The starting design was a nanobody (VHH) of 118 residues, modelled against a HicB-like antitoxin of toxin-antitoxin system domain-containing protein.

Target sequence: MQKQFKIVIEKHTEGYVAYPLGLKGVIVGQGDTYEEALTDVKSAICFHIETFGRDAFQNDDSILEAFVAETKVAI

Starting design: QVQLVESGGGMVQPGGSLRLSCAASGFTSNLRFMSWVRRAPGKGPEWVSTINLKTGYTNYADSVKGRFTISRDNAKNTLYLQMNSLKPEDTALYYCAAYDIVEERAHWGQGTQVTVSS

This is the structural model for those sequences.
Amino acid sequence: MQKQFKIVIEKHTEGYVAYPLGLKGVIVGQGDTYEEALTDVKSAICFHIETFGRDAFQNDDSILEAFVAETKVAI
Amino acid sequence: QVQLVESGGGMVQPGGSLRLSCAASGFTSNLRFMSWVRRAPGKGPEWVSTINLKTGYTNYADSVKGRFTISRDNAKNTLYLQMNSLKPEDTALYYCAAYDIVEERAHWGQGTQVTVSS
């Protein structure tokens, strides 16, 4: 049985960082390329579900869409 | 054929410290992630911390941040969990788990007991 996950992939100076949306805890995959980071986060998700158990999911599948926006905030 | 053996558990008073060890043996070259997971009496498994064995990236459950430190000795294939400022709610059986990226499954140790009581 396969489950779909929404993945954010960020390009940083030292490489790529990937993480899923909608899972409890912090799950990160890393790689020198987009594809390596994506593969790594898949493995990290599998391990997290195995180690976190049935409580791995936040409020089931409540995330319908995800967007990246830029805004200004006074600090 | 990966084998994980935890050690370092015991009884300690609140506020005390312990360091857990997990010795990994067998075909360890494909291990990518290692974690500590604990099971308190009457509760299900609770993830504590994970380390990425390639990059060294670490992550912690909110309940242990600032008190616990996961680390690894690459030369000895040993994972550590330094536990400081221990609380009664940290009482649990602590398991080491390791993910093999070729087998695509986790390997588990037998656990080591930590008891924090007055």
């Amino acid at each position: 049985m396969q489950k779909q996950f929404k993945i954010v992939i960020e390009k940083h100076t030292e490489g790529y960082v990937a993480y899923p949306l909608g899972l409890k805890g912090v799950i990160v995959g890393q790689g020198d390329t987009y594809e390596e980071a994506l593969t790594d986060v898949k493995s990290a998700i599998c391990f997290h579900i195995e180690t976190f158990g049935r409580d791995a999911f936040q409020n089931d599948d409540s995330i319908l869409e995800a967007f990246v926006a830029e805004t200004k905030v006074a600090i | 054929q990966v084998q994980l053996v935890e050690s370092g558990g015991g009884m300690v008073q609140p506020g005390g410290s312990l360091r857990l060890s997990c010795a990994a043996s067998g075909f360890t070259s494909n291990l990518r992630f290692m974690s500590w997971v604990r099971r308190a009496p009457g509760k299900g498994p609770e993830w504590v911390s994970t380390i990425n064995l390639k990059t060294g990236y670490t992550n912690y459950a909110d309940s242990v941040k600032g008190r616990f430190t996961i680390s690894r000795d690459n030369a000895k294939n040993t994972l550590y969990l330094q536990m400081n400022s221990l609380k009664p709610e940290d009482t649990a059986l602590y398991y080491c788990a390791a993910y093999d990226i070729v087998e695509e499954r986790a390997h588990w140790g037998q656990g080591t007991q930590v008891t924090v009581s007055s």

All structures and outcomes described here were computed, and none was measured. Residues are numbered sequentially along each chain, without an antibody numbering scheme.

The binder lay across a target helix and a neighbouring stretch of loop and strand. On the helix, target Phe47 was surrounded by binder Phe33 and Ser35 of CDR1, Thr50 of CDR2, and Ala97, Tyr99 and Ala106 of CDR3. Binder Arg32 formed a salt bridge with target Asp40, while framework residues Val37, Trp47 and Trp108 covered the target from Glu50 to Phe52. Beside the helix, CDR2 residues Thr55, Tyr57 and Asn59 met target Gln30, Val28 and Val26, respectively.

Each step tested a substitution in the incumbent, the best design up to that point.

## Step 1: Y57F

For Y57F, binding was expected to hold about level. Tyr57 in CDR2 rested against target Val28, and phenylalanine kept that contact while also reaching target Val26. The hydroxyl therefore seemed dispensable beside these nonpolar side chains, but removing it brought no clear benefit. The starting design remained the incumbent.

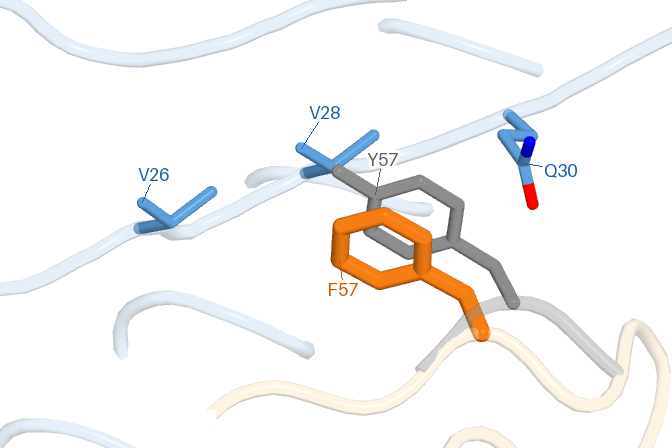
Y57F beside target Val26, Val28 and Gln30, with the old side chain in gray, the new one in orange and target residues in blue. In every panel, a dashed line is a polar contact in that particular model; the text follows the consensus of the predictions, so the two can differ.

## Step 2: R105H

The binder with R105H was predicted to bind about as avidly as the incumbent, which stayed in place. Arginine and histidine at this CDR3 position both merely grazed target Glu50, so there was no salt bridge to lose. Elsewhere, binder Pro45 gained contact with target Phe52 and binder Trp47 with target Val26, while binder Asn59 lost its hydrogen bond to the Val26 backbone.

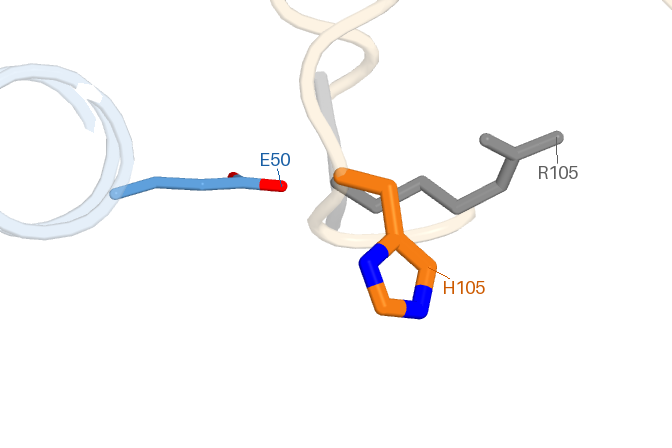
R105H shown with target Glu50.

## Step 3: F33L

Taken alone, F33L was expected to bind less tightly than the incumbent, and it was set aside. Phe33 in CDR1 had lain against target Ser43, Ala44 and Phe47. With leucine, the binder could not be placed reliably. Leucine is also hydrophobic, so the broad, flat shape of the ring probably mattered.

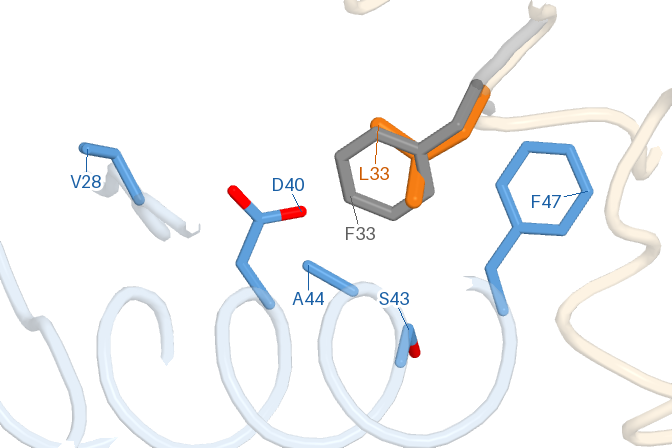
F33L among target Val28, Asp40, Ser43, Ala44 and Phe47.

## Step 4: T50L

T50L left the predicted hold on the target much as it was, and was not retained. Both threonine and leucine at this CDR2 position contacted target Phe47. Binder Arg32 gained a hydrogen bond to the backbone of target Gln30 and binder Trp47 reached target Val26, but binder Asn59 lost its bond to Val26. These changes may have offset one another.

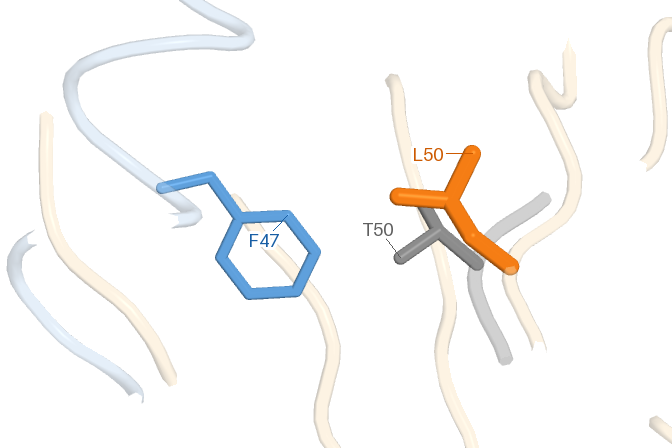
T50L next to target Phe47.

## Step 5: S35Y

Once S35Y was introduced, the binder was predicted to bind more loosely, so serine stayed. The small Ser35 of CDR1 sat directly against target Phe47, and the tyrosine variant had no dependable placement. A bulky ring probably competed for the space that the target's own ring occupied.

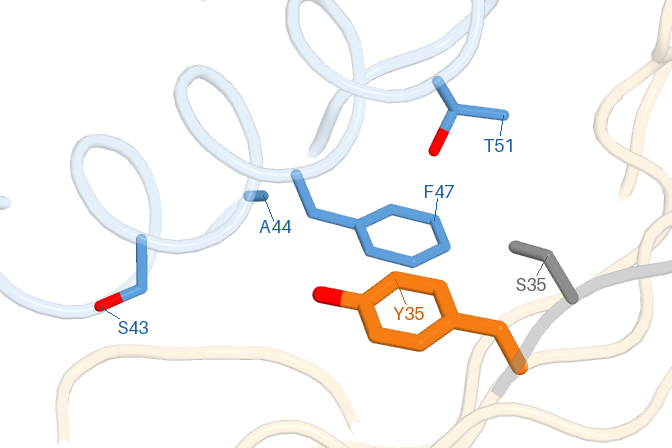
S35Y with target Ser43, Ala44, Phe47 and Thr51.

## Step 6: Y99W

Consider Y99W, which improved predicted binding and gave a new incumbent. Tyr99 in CDR3 had contacted target Ser43, Cys46 and Phe47. Tryptophan kept Cys46 and Phe47 and exchanged Ser43 for Glu50, its larger ring plausibly covering the helix better.

Binder Phe33 and Thr50 also gained contact with target Ile27, and binder Trp47 with target Gly25. This added packing apparently outweighed the loss of the hydrogen bond from binder Asn59 to target Val26.

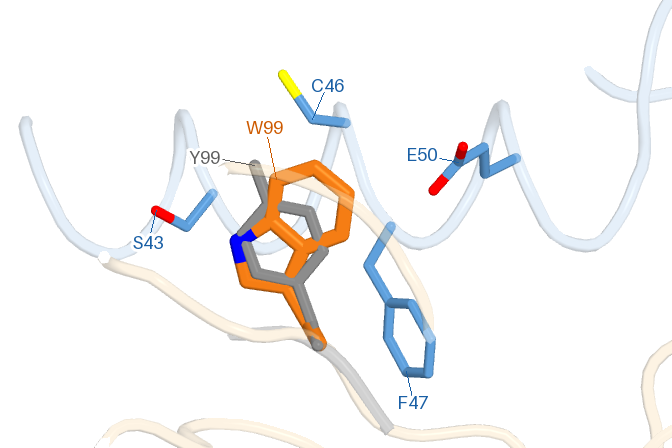
Y99W alongside target Ser43, Cys46, Phe47 and Glu50.

## Step 7: A106H

For A106H, binding was expected to fall sharply, and the Y99W incumbent stood. Ala106 in CDR3 nestled against target Phe47 and Glu50, with its backbone hydrogen-bonded to Glu50. No reliable complex emerged with histidine. Such a close backbone approach probably left too little room for an imidazole ring.

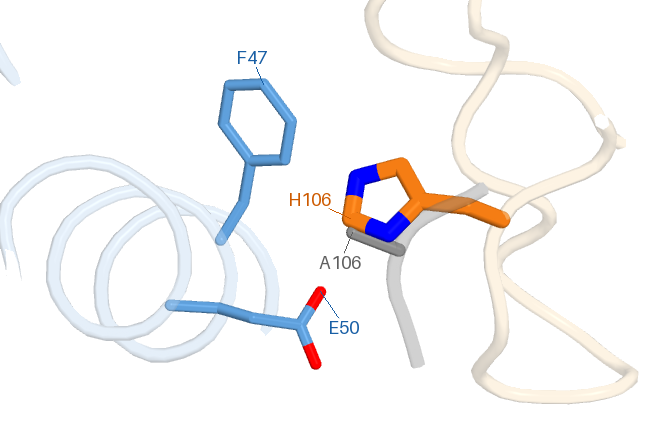
A106H near target Phe47 and Glu50.

## Step 8: R32P

The binder with R32P was predicted to bind far less avidly than the incumbent and was discarded. Arg32 in CDR1 had paired with target Asp40, whereas the variant's position on the target was uncertain. Proline cannot make that salt bridge and also restricts the backbone, so either effect could have contributed.

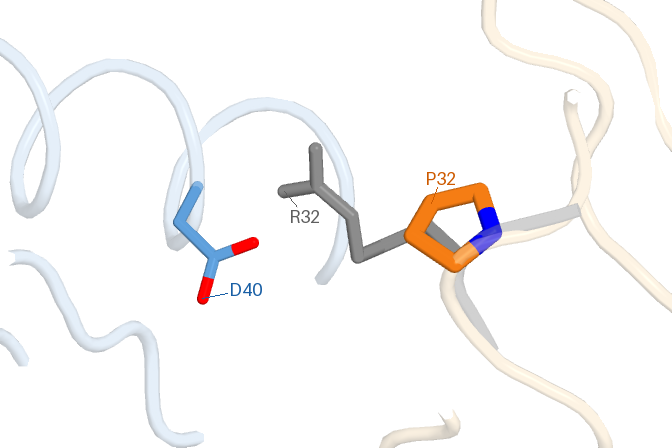
R32P shown with target Asp40.

## Step 9: F33I

As a single change to the incumbent, F33I was expected to weaken binding, and it was dropped. Binder Phe33 now contacted target Ile27 as well as Ser43, Ala44 and Phe47, linking loop and helix. Isoleucine, like leucine earlier, yielded no trustworthy arrangement, which strengthened the inference that a branched aliphatic group could not replace the ring.

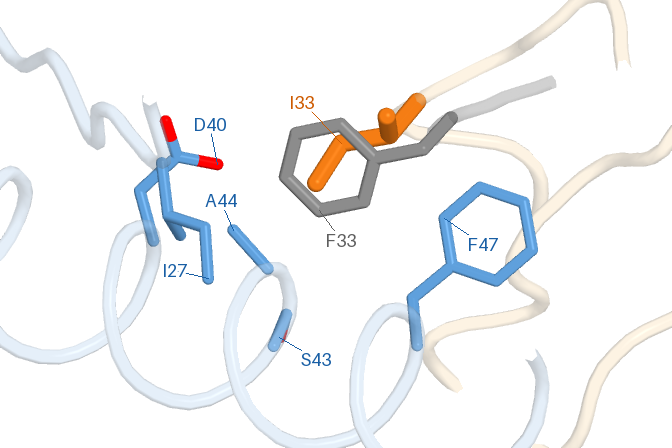
F33I among target Ile27, Asp40, Ser43, Ala44 and Phe47.

## Step 10: A98Q

A98Q left the modelled hold on the target much looser, so alanine was kept. Ala98 in CDR3 only brushed target Phe47, yet the glutamine variant could not be positioned with confidence. That slight contact did not explain so large a loss. The longer side chain may have disturbed the base of CDR3.

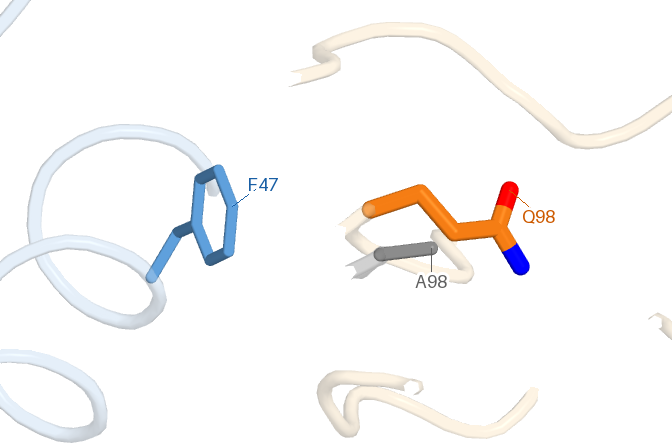
A98Q beside target Phe47.

## Step 11: T58V

With T58V in place, the binder was predicted to bind more loosely, and the incumbent was unchanged. Thr58 in CDR2 lightly touched target Ile27, while valine made no consistent target contact. Binder Asn59 gained packing against target Val26, but binder Phe33 and Thr50 lost target Ile27, and Thr50 also lost target Phe47. Since valine resembles threonine in size, the hydroxyl may have helped to position the neighbouring residues.

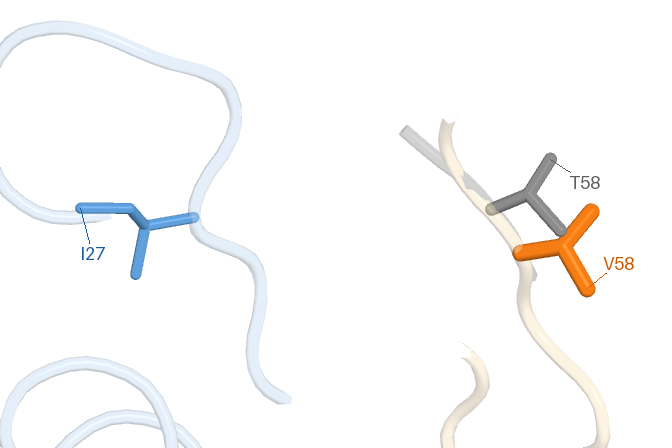
T58V shown with target Ile27.

## Step 12: N52S

Next came N52S, which improved computed binding and joined Y99W in the incumbent. Asn52 in CDR2 had skimmed target Ile27, Val28, Gln30 and Asp40, whereas serine kept only a faint contact with Ile27. Meanwhile, binder Trp99 gained contact with target Ser43. Shortening a polar side chain that lacked a firm partner may have let the surrounding interface settle.

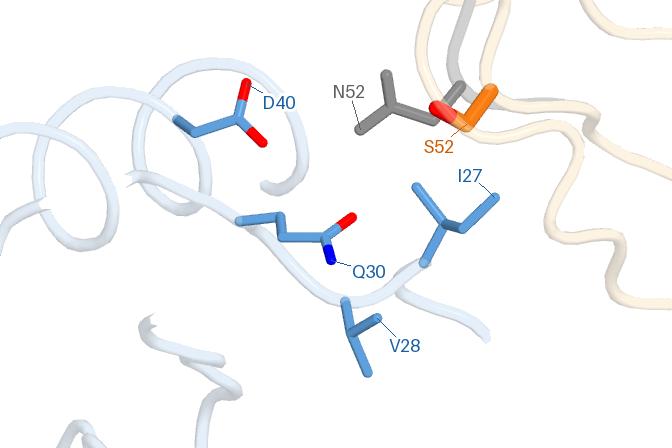
N52S with target Ile27, Val28, Gln30 and Asp40.

## Step 13: W99I

For W99I, binding was expected to drop steeply, and tryptophan stayed. Binder Trp99 had spread over target Ser43, Cys46, Phe47 and Glu50, but isoleucine gave no convincing bound arrangement. Tyrosine had served here and tryptophan had done better, suggesting that this site needed a ring broad enough to span turns of the helix.

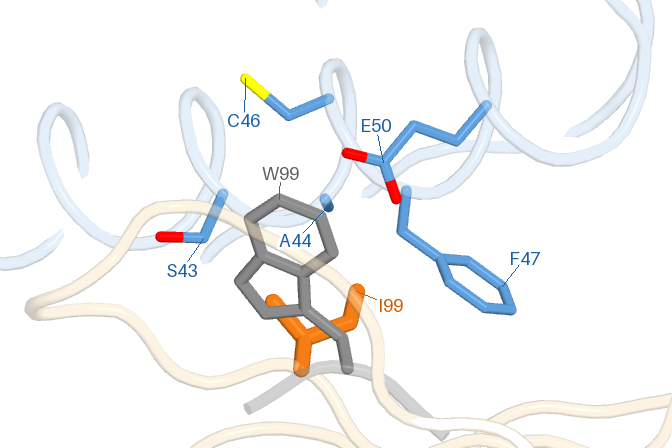
W99I alongside target Ser43, Ala44, Cys46, Phe47 and Glu50.

## Step 14: A106W

The binder with A106W was modelled as binding far less avidly than the incumbent and was rejected. Binder Ala106 had still been tucked against target Phe47 and Glu50, with its backbone hydrogen bond intact. Tryptophan, like histidine, left the binding geometry unresolved. Crowding was the simplest inference for both.

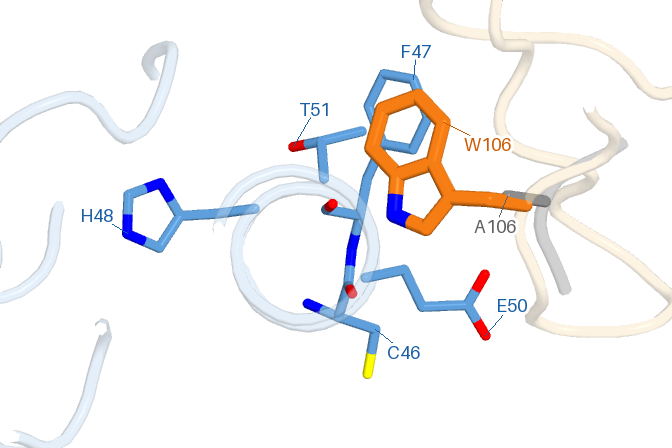
The A106W variant laid onto the earlier design's pose, with target Cys46, Phe47, His48, Glu50 and Thr51.

## Step 15: R32Y

Taken alone, R32Y was expected to bind much less tightly than the incumbent, so arginine remained. Tyrosine removed the positive charge facing target Asp40, and no reliable placement was found. Because tyrosine lacks proline's backbone restriction, the missing salt bridge became the likeliest common cause of both losses.

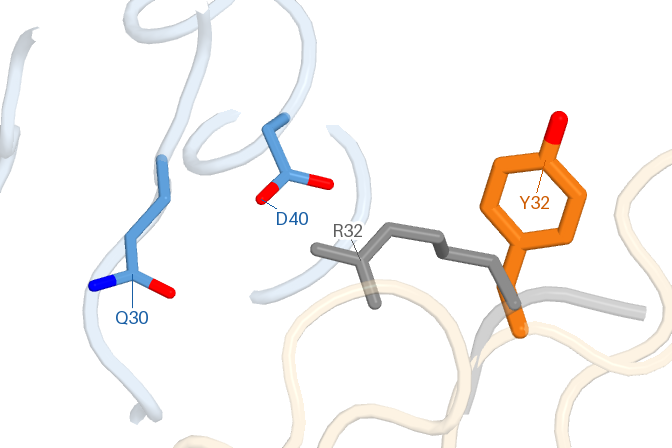
R32Y near target Gln30 and Asp40.

## Step 16: N59I

N59I left the predicted hold on the target tighter and was carried forward. Asn59 in CDR2 had lost its hydrogen bond when Y99W entered, and now only grazed target Gly25 and Val26. Isoleucine fitted against both and against target Ile27. A hydrophobic side chain probably suited this nonpolar loop better than an amide no longer bonded to it.

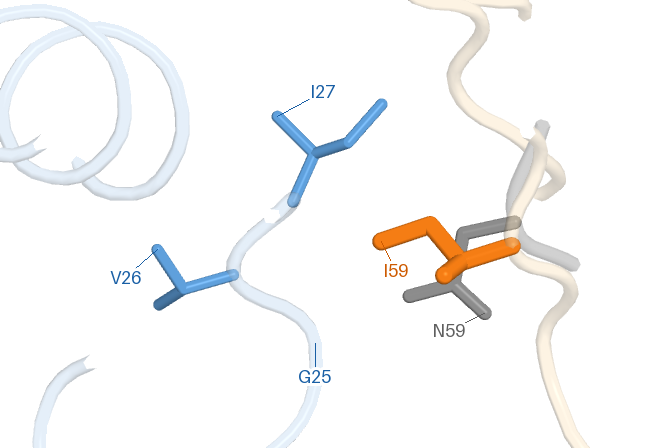
N59I beside target Gly25, Val26 and Ile27.

## The resulting design

The best design combined N52S+N59I+Y99W. It was predicted to bind far better than the starting design, and its interface was modelled with confidence.

Final sequence: QVQLVESGGGMVQPGGSLRLSCAASGFTSNLRFMSWVRRAPGKGPEWVSTISLKTGYTIYADSVKGRFTISRDNAKNTLYLQMNSLKPEDTALYYCAAWDIVEERAHWGQGTQVTVSS

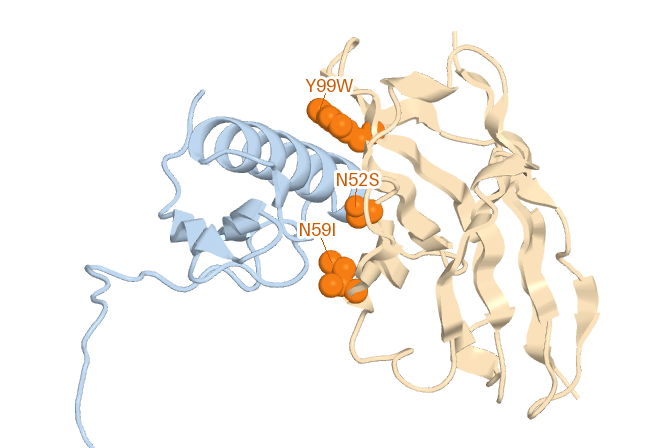
The whole final complex, with the target in pale blue, the binder in pale orange and the side chains that differ from the start as orange spheres.

Along the target helix, the predictions favored aromatic rings and small residues arranged around Phe47. On the binder, that meant phenylalanine at 33 and tryptophan at 99 for broad contact, with serine at 35 and alanine at 106 apparently leaving room for a close approach. They also favored binder Arg32 opposite target Asp40. Toward the target loop, they favored hydrophobic isoleucine at binder position 59, small serine at 52 and the original threonine at 58.

Binder positions 50, 57 and 105 tolerated the substitution tried at each, without clear gain. The changes to avoid, according to the predictions, were aliphatic replacements for the rings at 33 and 99, added bulk at 35, 98 and 106, removal of the hydroxyl at 58, and loss of the arginine at 32.